Q: The target is a DUF3717 domain-containing protein from Burkholderiales: MDITLSELEEAINYWRSLRPSRGEERALSPEVDALATVYAMMIFKQEKTIPMEQIDHTSQQLLESWRNKGN

The starting binder is an antibody Fv: VH: QVQLVQSGAEVKKPGASVKLSCKASGFTFSDSYMSWVRQAPGQGLEWMGEIDAEDGETNYAQKFQGRVTITADTSTSTAYMELSSLRSEDTAVYYCARIYTVRMKRDGLTLFLGIDSWGQGTLVTVSS VL: DIQMTQSPSSLSASVGDKVTITCHASQGISVGLAWYQQKPGKAPKPLIYAASLLDSGVPSRFSGGGSGADYTLTISSLQPEDFATYYCQQFYGYSSTFGQGTKVEIK

Co-folded model of the target and the binder:
Amino acid sequence: MDITLSELEEAINYWRSLRPSRGEERALSPEVDALATVYAMMIFKQEKTIPMEQIDHTSQQLLESWRNKGN
Amino acid sequence: QVQLVQSGAEVKKPGASVKLSCKASGFTFSDSYMSWVRQAPGQGLEWMGEIDAEDGETNYAQKFQGRVTITADTSTSTAYMELSSLRSEDTAVYYCARIYTVRMKRDGLTLFLGIDSWGQGTLVTVSS
Amino acid sequence: DIQMTQSPSSLSASVGDKVTITCHASQGISVGLAWYQQKPGKAPKPLIYAASLLDSGVPSRFSGGGSGADYTLTISSLQPEDFATYYCQQFYGYSSTFGQGTKVEIK
């Protein structure tokens, strides 16, 4: 199963709304940081999709939670 | 190809100001973050500040707050750095740089990944 | 400001050696860490973005890793052209900072 850049952006924005940044720095919540790392890697490698099994376990759980919320 | 071409060397007396320029080409300047970094002789790299060329917003290192002004002119694709109240400790090579950023397509966040292009450097010498 | 401390400050190594340089942040930071190589009289050169992503044209003997407050740059088999000073930089804070540098000398 593949995740697209567009789906990843939607998931990042979903988790940002639930876990807003705090403090005086560009701090991301752990959830947003995990997904943003995948996003940065995909942009850097010019990949439009990535198989879910190639993503870290934490990010897989966050993406599954986002998708299941929409059911 | 990305190029950052800086203005020439400067010799200044203590108490003066210096304004350096950095002409950019090979990318959309108005979409970029630009930074200034200096290096005193025999020393490491020192971050001075950054500017979002899109909206002109800046962040400065605490050490330089109040003495440094970074600006961007999108019509000429040129970044500037002005440093006032110069002292001999300000003698350094000054680099302009472009930060590699990833801006999310939607109304999202900007990720900062590292400097991907450096200018050739400008020597500023401050001596009495 | 977030302080970045590199270790070691300098090292001497032989061609073919594995070299590891560490960068310790005064607080946990995220993916916004980069590595640069600088040779005398030259501008710094990008090596690694986002802790682990190699810049175009950087040899595969270079790698980056780490998370939280501790990051590493590794050269798996040192070459003569790798003698240089290496710097890390964090972009997690609104005020970015560099490590103090690590000078790598060939024995």

How does it sit?

A: With each chain numbered sequentially, heavy-chain CDR-H3 lays hydrophobic side chains across the target's helices, around I12, A36, Y39, A40, I43 and F44. Light-chain Y49 and L53 also meet target F44, while CDR-L3 lies along the target's E24 to A27 loop. All structures and outcomes here are computed, with no experimental test behind them.

Q: What does the first round, heavy-chain L109I+L111H, do?

A: L109 starts against target R16, and L111 against target A36 and A40. Predicted affinity falls, so the starting design remains the parent, the best so far. I109 shifts to target L28, and H111 hydrogen-bonds to target T37 but leaves A36. Polar histidine may suit this alanine patch poorly, though neither swap is isolated.

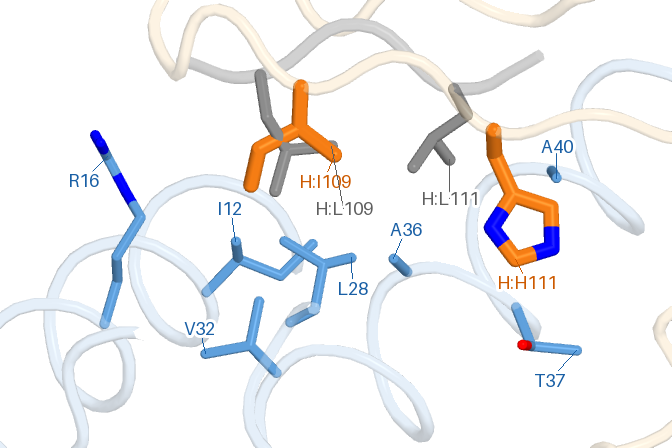
Heavy-chain L109I+L111H, with old side chains gray, new ones orange, and target residues including R16, L28 and T37 blue. These views use one predicted model apiece and draw its polar contacts as dashes; the discussion ignores those that don't recur across predictions.

Q: What about heavy-chain L109E + light-chain Y92Q?

A: L109 touches target R16; Y92 touches target E25 and A27 and shares a backbone hydrogen bond with R26. The pair ranks lower and is dropped. E109 forms a salt bridge with target R16, but Q92 keeps only target A27. The bridge may not repay the lost loop contacts.

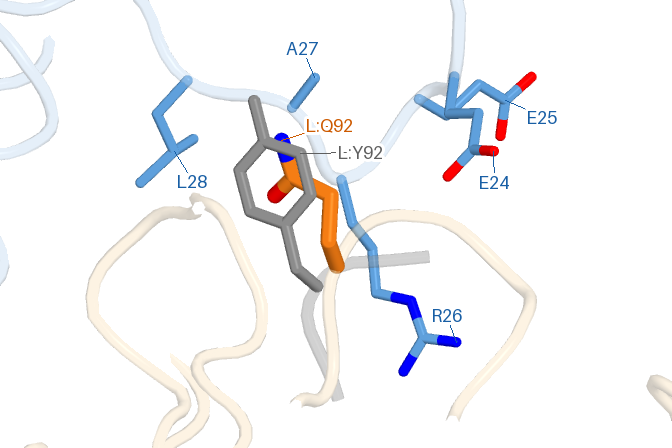
Light-chain Y92Q beside target E24 to L28.

Q: And heavy-chain V102I + light-chain Y92L?

A: V102 rests on target Y39 and I43, and Y92 on the same loop. Predicted affinity rises, making this the parent. I102 additionally reaches target A40, while L92 retains just target A27. Isoleucine's extra carbon plausibly fills hydrophobic space, but either swap could be responsible.

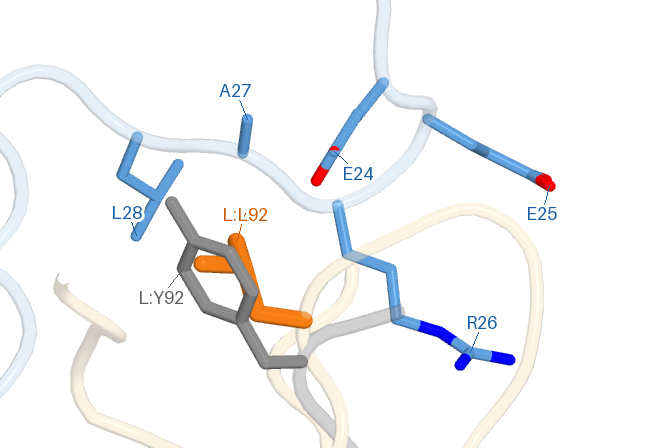
Light-chain Y92L beside target E24 to L28.

Q: How does heavy-chain F112L fare?

A: F112 lies against target R26. The swap comes out ahead in the prediction and is kept. L112 has no lasting target contact, and target R26 trades its salt bridge with heavy-chain E50 for contact with light-chain Y94. A smaller residue may let the target loop settle against CDR-L3.

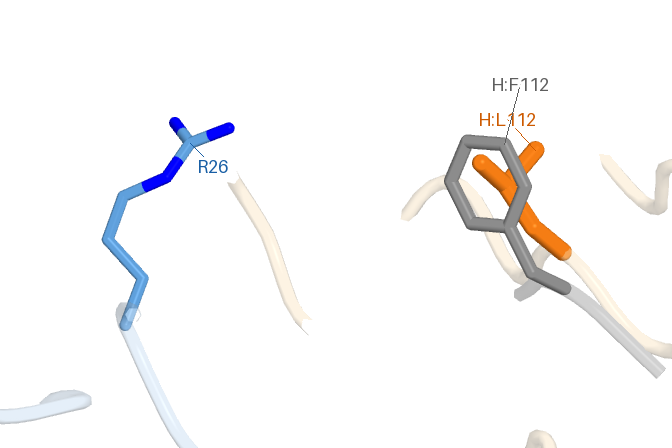
Heavy-chain F112L with target R26.

Q: What happens with light-chain L92Y?

A: L92 now touches target E25 and A27. The predicted effect is negative, so leucine stays. Tyrosine meets the same residues, but light-chain S95 loses a hydrogen bond to target E25, perhaps because the ring disturbs its neighbors.

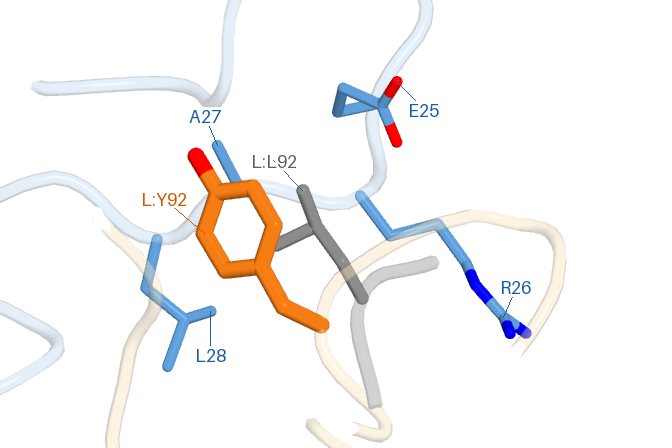
Light-chain L92Y near target E25 and A27.

Q: And light-chain D55E?

A: D55 only grazes target F44. Predicted affinity is essentially unchanged, and the parent stands. E55 makes no consistent contact, suggesting that the position is peripheral.

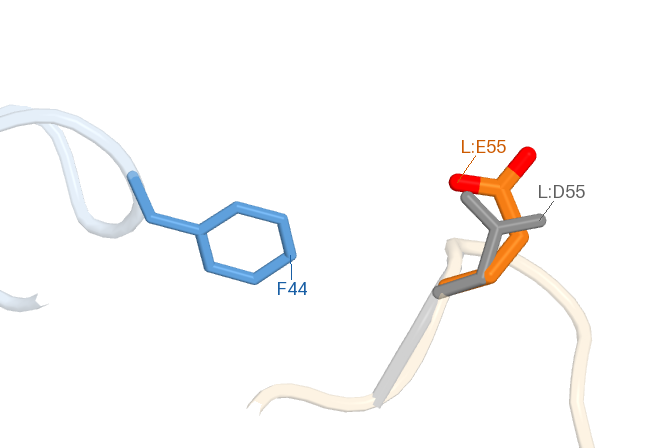
Light-chain D55E with target F44.

Q: What does light-chain Y49W do?

A: Y49, a framework residue, sits against target F44. The swap is expected to reduce affinity and is discarded. Tryptophan still meets that ring; its bulk may be awkward, but the contacts offer no clear explanation.

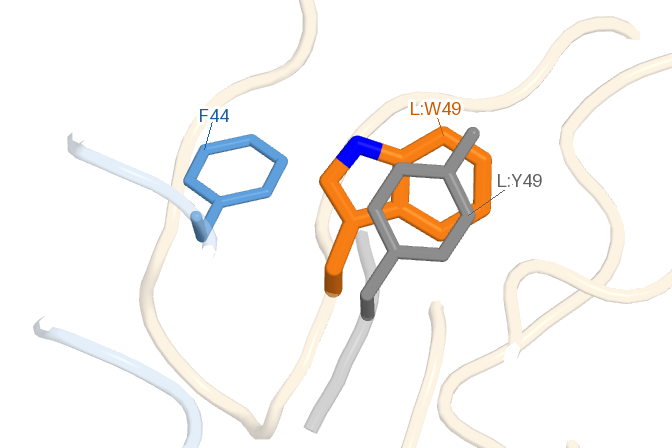
Light-chain Y49W with target F44.

Q: How about heavy-chain L109I + light-chain I29S+L92Y?

A: In this parent, L109 touches target R16 and L28, I29 brushes target D33, and L92 touches target E25 and A27. The combination ranks higher and becomes the parent. I109 and Y92 keep those partners, while S29 hydrogen-bonds to target D33. The backbones of light-chain S30 and V31 gain hydrogen bonds to target D33 and T37, respectively. A small polar serine may let CDR-L1 approach the helix, although no round tests it alone.

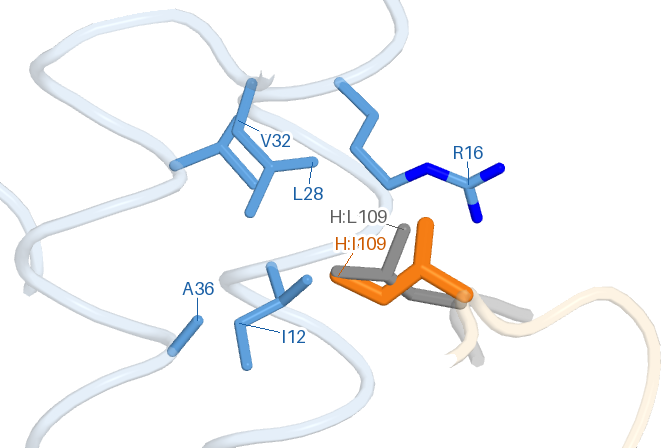
Heavy-chain L109I among target I12, R16, L28, V32 and A36.

Q: What comes of light-chain L54F+S95N?

A: L54 has marginal contact with target F44, as S95 does with target E25. The pair comes out behind in the prediction and is dropped. F54 remains marginal, N95 holds no target contact, and light-chain Y92 exchanges contact with target E25 for a hydrogen bond to target R22. Neither new side chain seems to add anything useful.

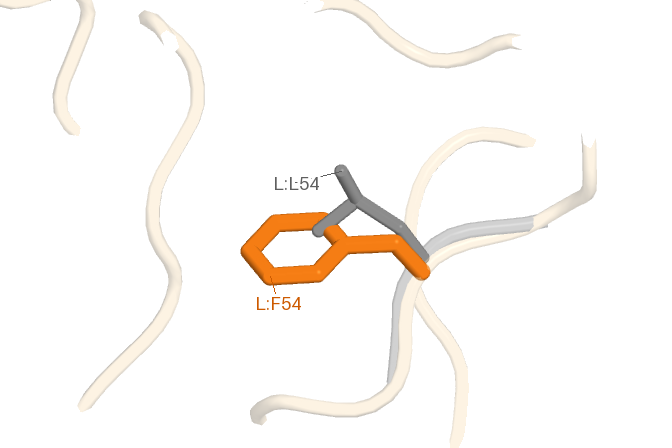
Light-chain L54F, with no target residue close enough to draw.

Q: And light-chain S95R?

A: S95 skims target E25. The ranking hardly moves, so serine stays. Arginine rests against that glutamate without forming a salt bridge, which may be why the opposite charge brings no benefit.

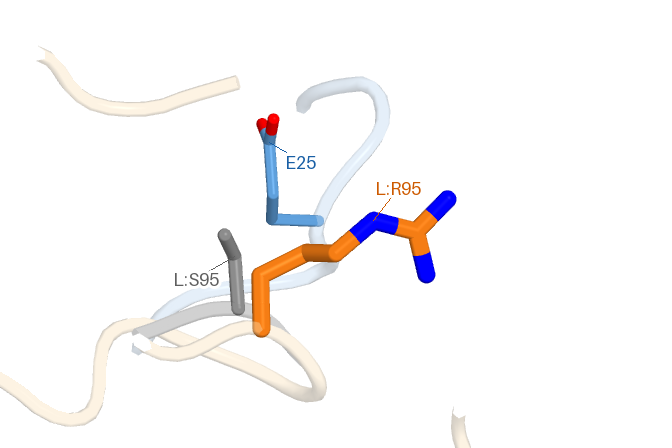
Light-chain S95R with target E25.

Q: What about heavy-chain Y100E+L113R + light-chain Y49W?

A: Y100 and Y49 both press on target F44, and L113 on target A40. Predicted affinity falls sharply, and the parent is retained. E100 loses target F44, W49 scarcely reaches it, and R113 stays against target A40. Uncovering an aromatic ring while bringing charges onto a hydrophobic surface is the likely cost, though each swap's share is unknown.

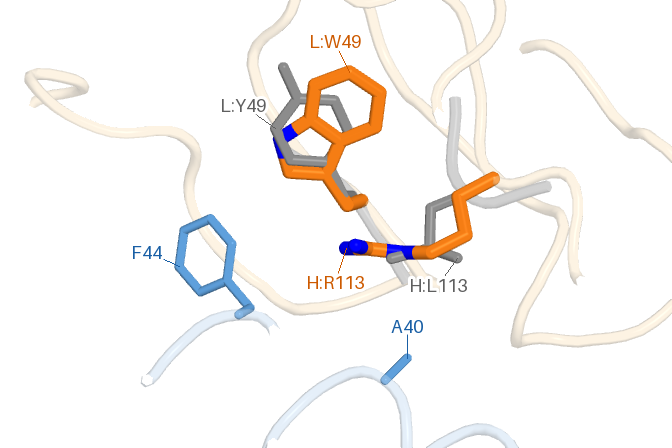
Heavy-chain L113R + light-chain Y49W with target A40 and F44.

Q: How does heavy-chain M104F + light-chain D55E+G93S fare?

A: M104 nestles among target E9, I12 and Y39; D55 grazes target F44, and G93 grazes target E25 to A27. The predicted effect is strongly negative, so none is kept. F104 retains methionine's partners, and E55 remains peripheral. S93 hydrogen-bonds to target E24 and R26, but light-chain Y92 loses contact with target E25, and light-chain Y94 loses its backbone bond there. A rigid ring replacing flexible methionine, a rearranged loop, or both could be responsible.

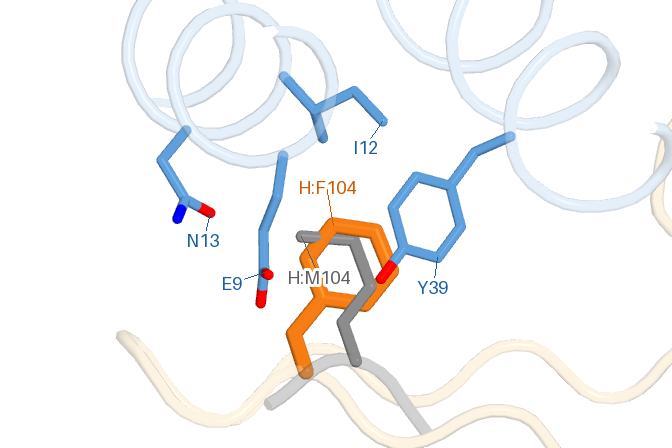
Heavy-chain M104F among target E9, I12, N13 and Y39.

Q: And heavy-chain M104F + light-chain S29F+Y92L?

A: M104 sits as before, S29 hydrogen-bonds to target D33, and Y92 touches target E25 and A27. This ranks lower and is set aside. F104 and L92 keep the same partners, while F29 lies on target A27, L28 and D33 without that bond. Light-chain V31 and Y94 also lose backbone bonds to the target. Disturbed light-chain loops may explain the decline, and M104F again falls under suspicion.

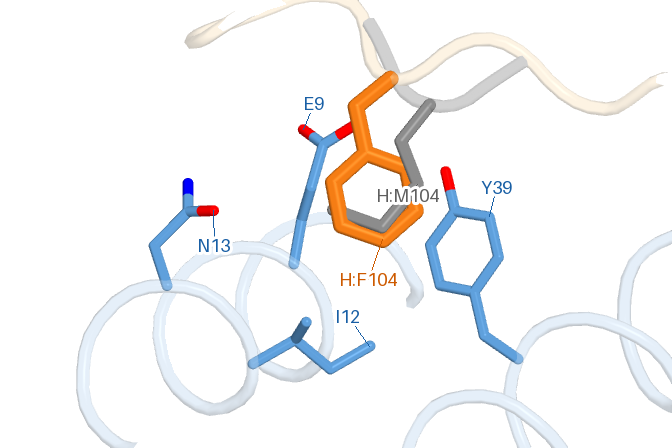
Heavy-chain M104F with target E9, I12, N13 and Y39.

Q: What does heavy-chain G108A+I109L + light-chain L53I do?

A: G108 brushes target R16, I109 touches target R16 and L28, and L53 covers target M41 and F44. The prediction is about level, leaving the parent in place. The A108 backbone hydrogen-bonds to target R16, L109 loses target L28, and I53 adds target A40. Heavy-chain D107 bonds to target N13 but approaches the similarly charged target E9, so gains and costs may cancel.

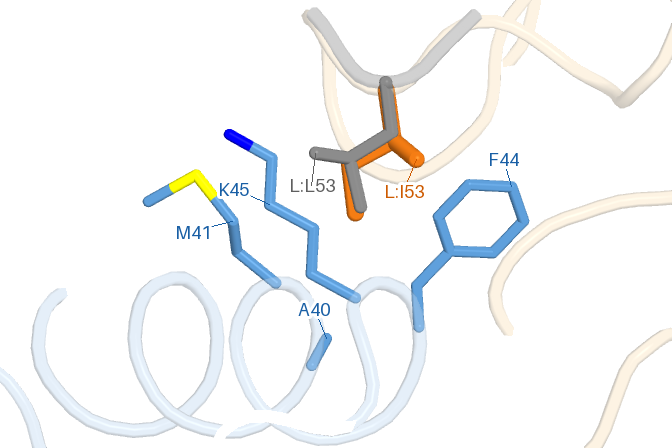
Light-chain L53I near target A40, M41, F44 and K45.

Q: What about light-chain G93S alone?

A: G93 lightly touches target E25, R26 and A27. Predicted affinity falls, so glycine stays. Serine again bonds to target E24 and R26, while light-chain Y92's contact and Y94's backbone bond with target E25 disappear. Glycine probably allows a loop shape worth more than the added bonds.

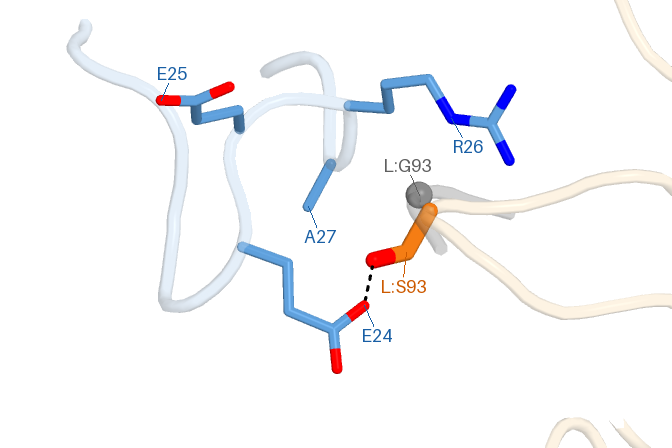
Light-chain G93S beside target E24 to A27.

Q: And light-chain Y49L?

A: Y49 leans on target F44. Predicted affinity holds roughly steady, and the parent is unchanged. Leucine preserves that contact, suggesting that moderate hydrophobic bulk suffices. Light-chain S29 also loses its hydrogen bond to target D33, so that bond may be dispensable.

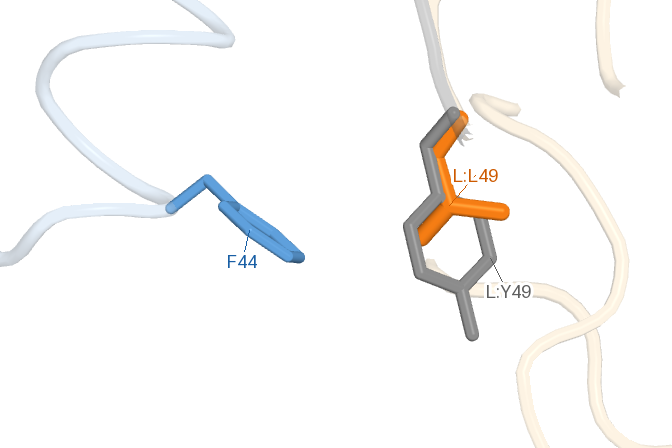
Light-chain Y49L with target F44.

Q: Which design is best overall?

A: It carries heavy-chain V102I+L109I+F112L + light-chain I29S, with light-chain Y92 restored. It ranks far higher than the start, and its interface is predicted with confidence.

Its sequence is: VH: QVQLVQSGAEVKKPGASVKLSCKASGFTFSDSYMSWVRQAPGQGLEWMGEIDAEDGETNYAQKFQGRVTITADTSTSTAYMELSSLRSEDTAVYYCARIYTIRMKRDGITLLLGIDSWGQGTLVTVSS VL: DIQMTQSPSSLSASVGDKVTITCHASQGSSVGLAWYQQKPGKAPKPLIYAASLLDSGVPSRFSGGGSGADYTLTISSLQPEDFATYYCQQFYGYSSTFGQGTKVEIK

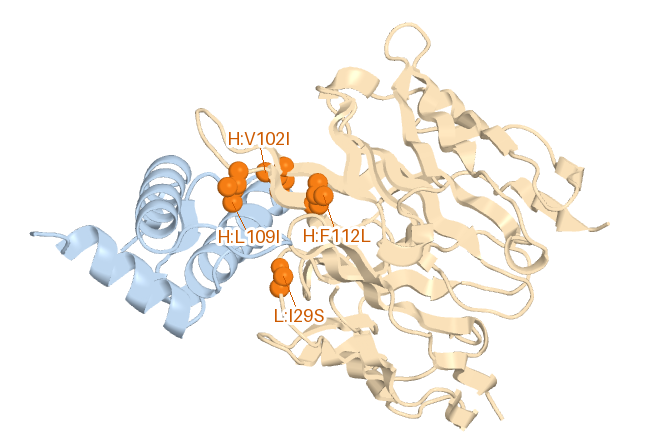
The final complex, with the target pale blue, the binder pale orange, and side chains differing from the start as orange spheres.

Q: What does this target want from a binder?

A: The predictions favor hydrophobic cover for its helices: heavy-chain Y100 and light-chain Y49 and L53 around target F44, with aliphatic residues at heavy-chain 102, 109, 111 and 113 and methionine at 104. Leucine is preferred to phenylalanine at heavy-chain 112, and is about as good as tyrosine at light-chain 49.

At the polar edge, they favor serine at light-chain 29 near target D33, and glycine at light-chain 93, with light-chain Y94 bonding to target E25's backbone. Light-chain 92 is less settled: leucine wins the only isolated comparison, yet the best design has tyrosine.

They disfavor tryptophan at light-chain 49 and serine at light-chain 93. Evidence from combined swaps, which is less certain, also argues against phenylalanine at heavy-chain 104 or light-chain 29, and against polar or charged side chains facing the target's A36, A40 and F44.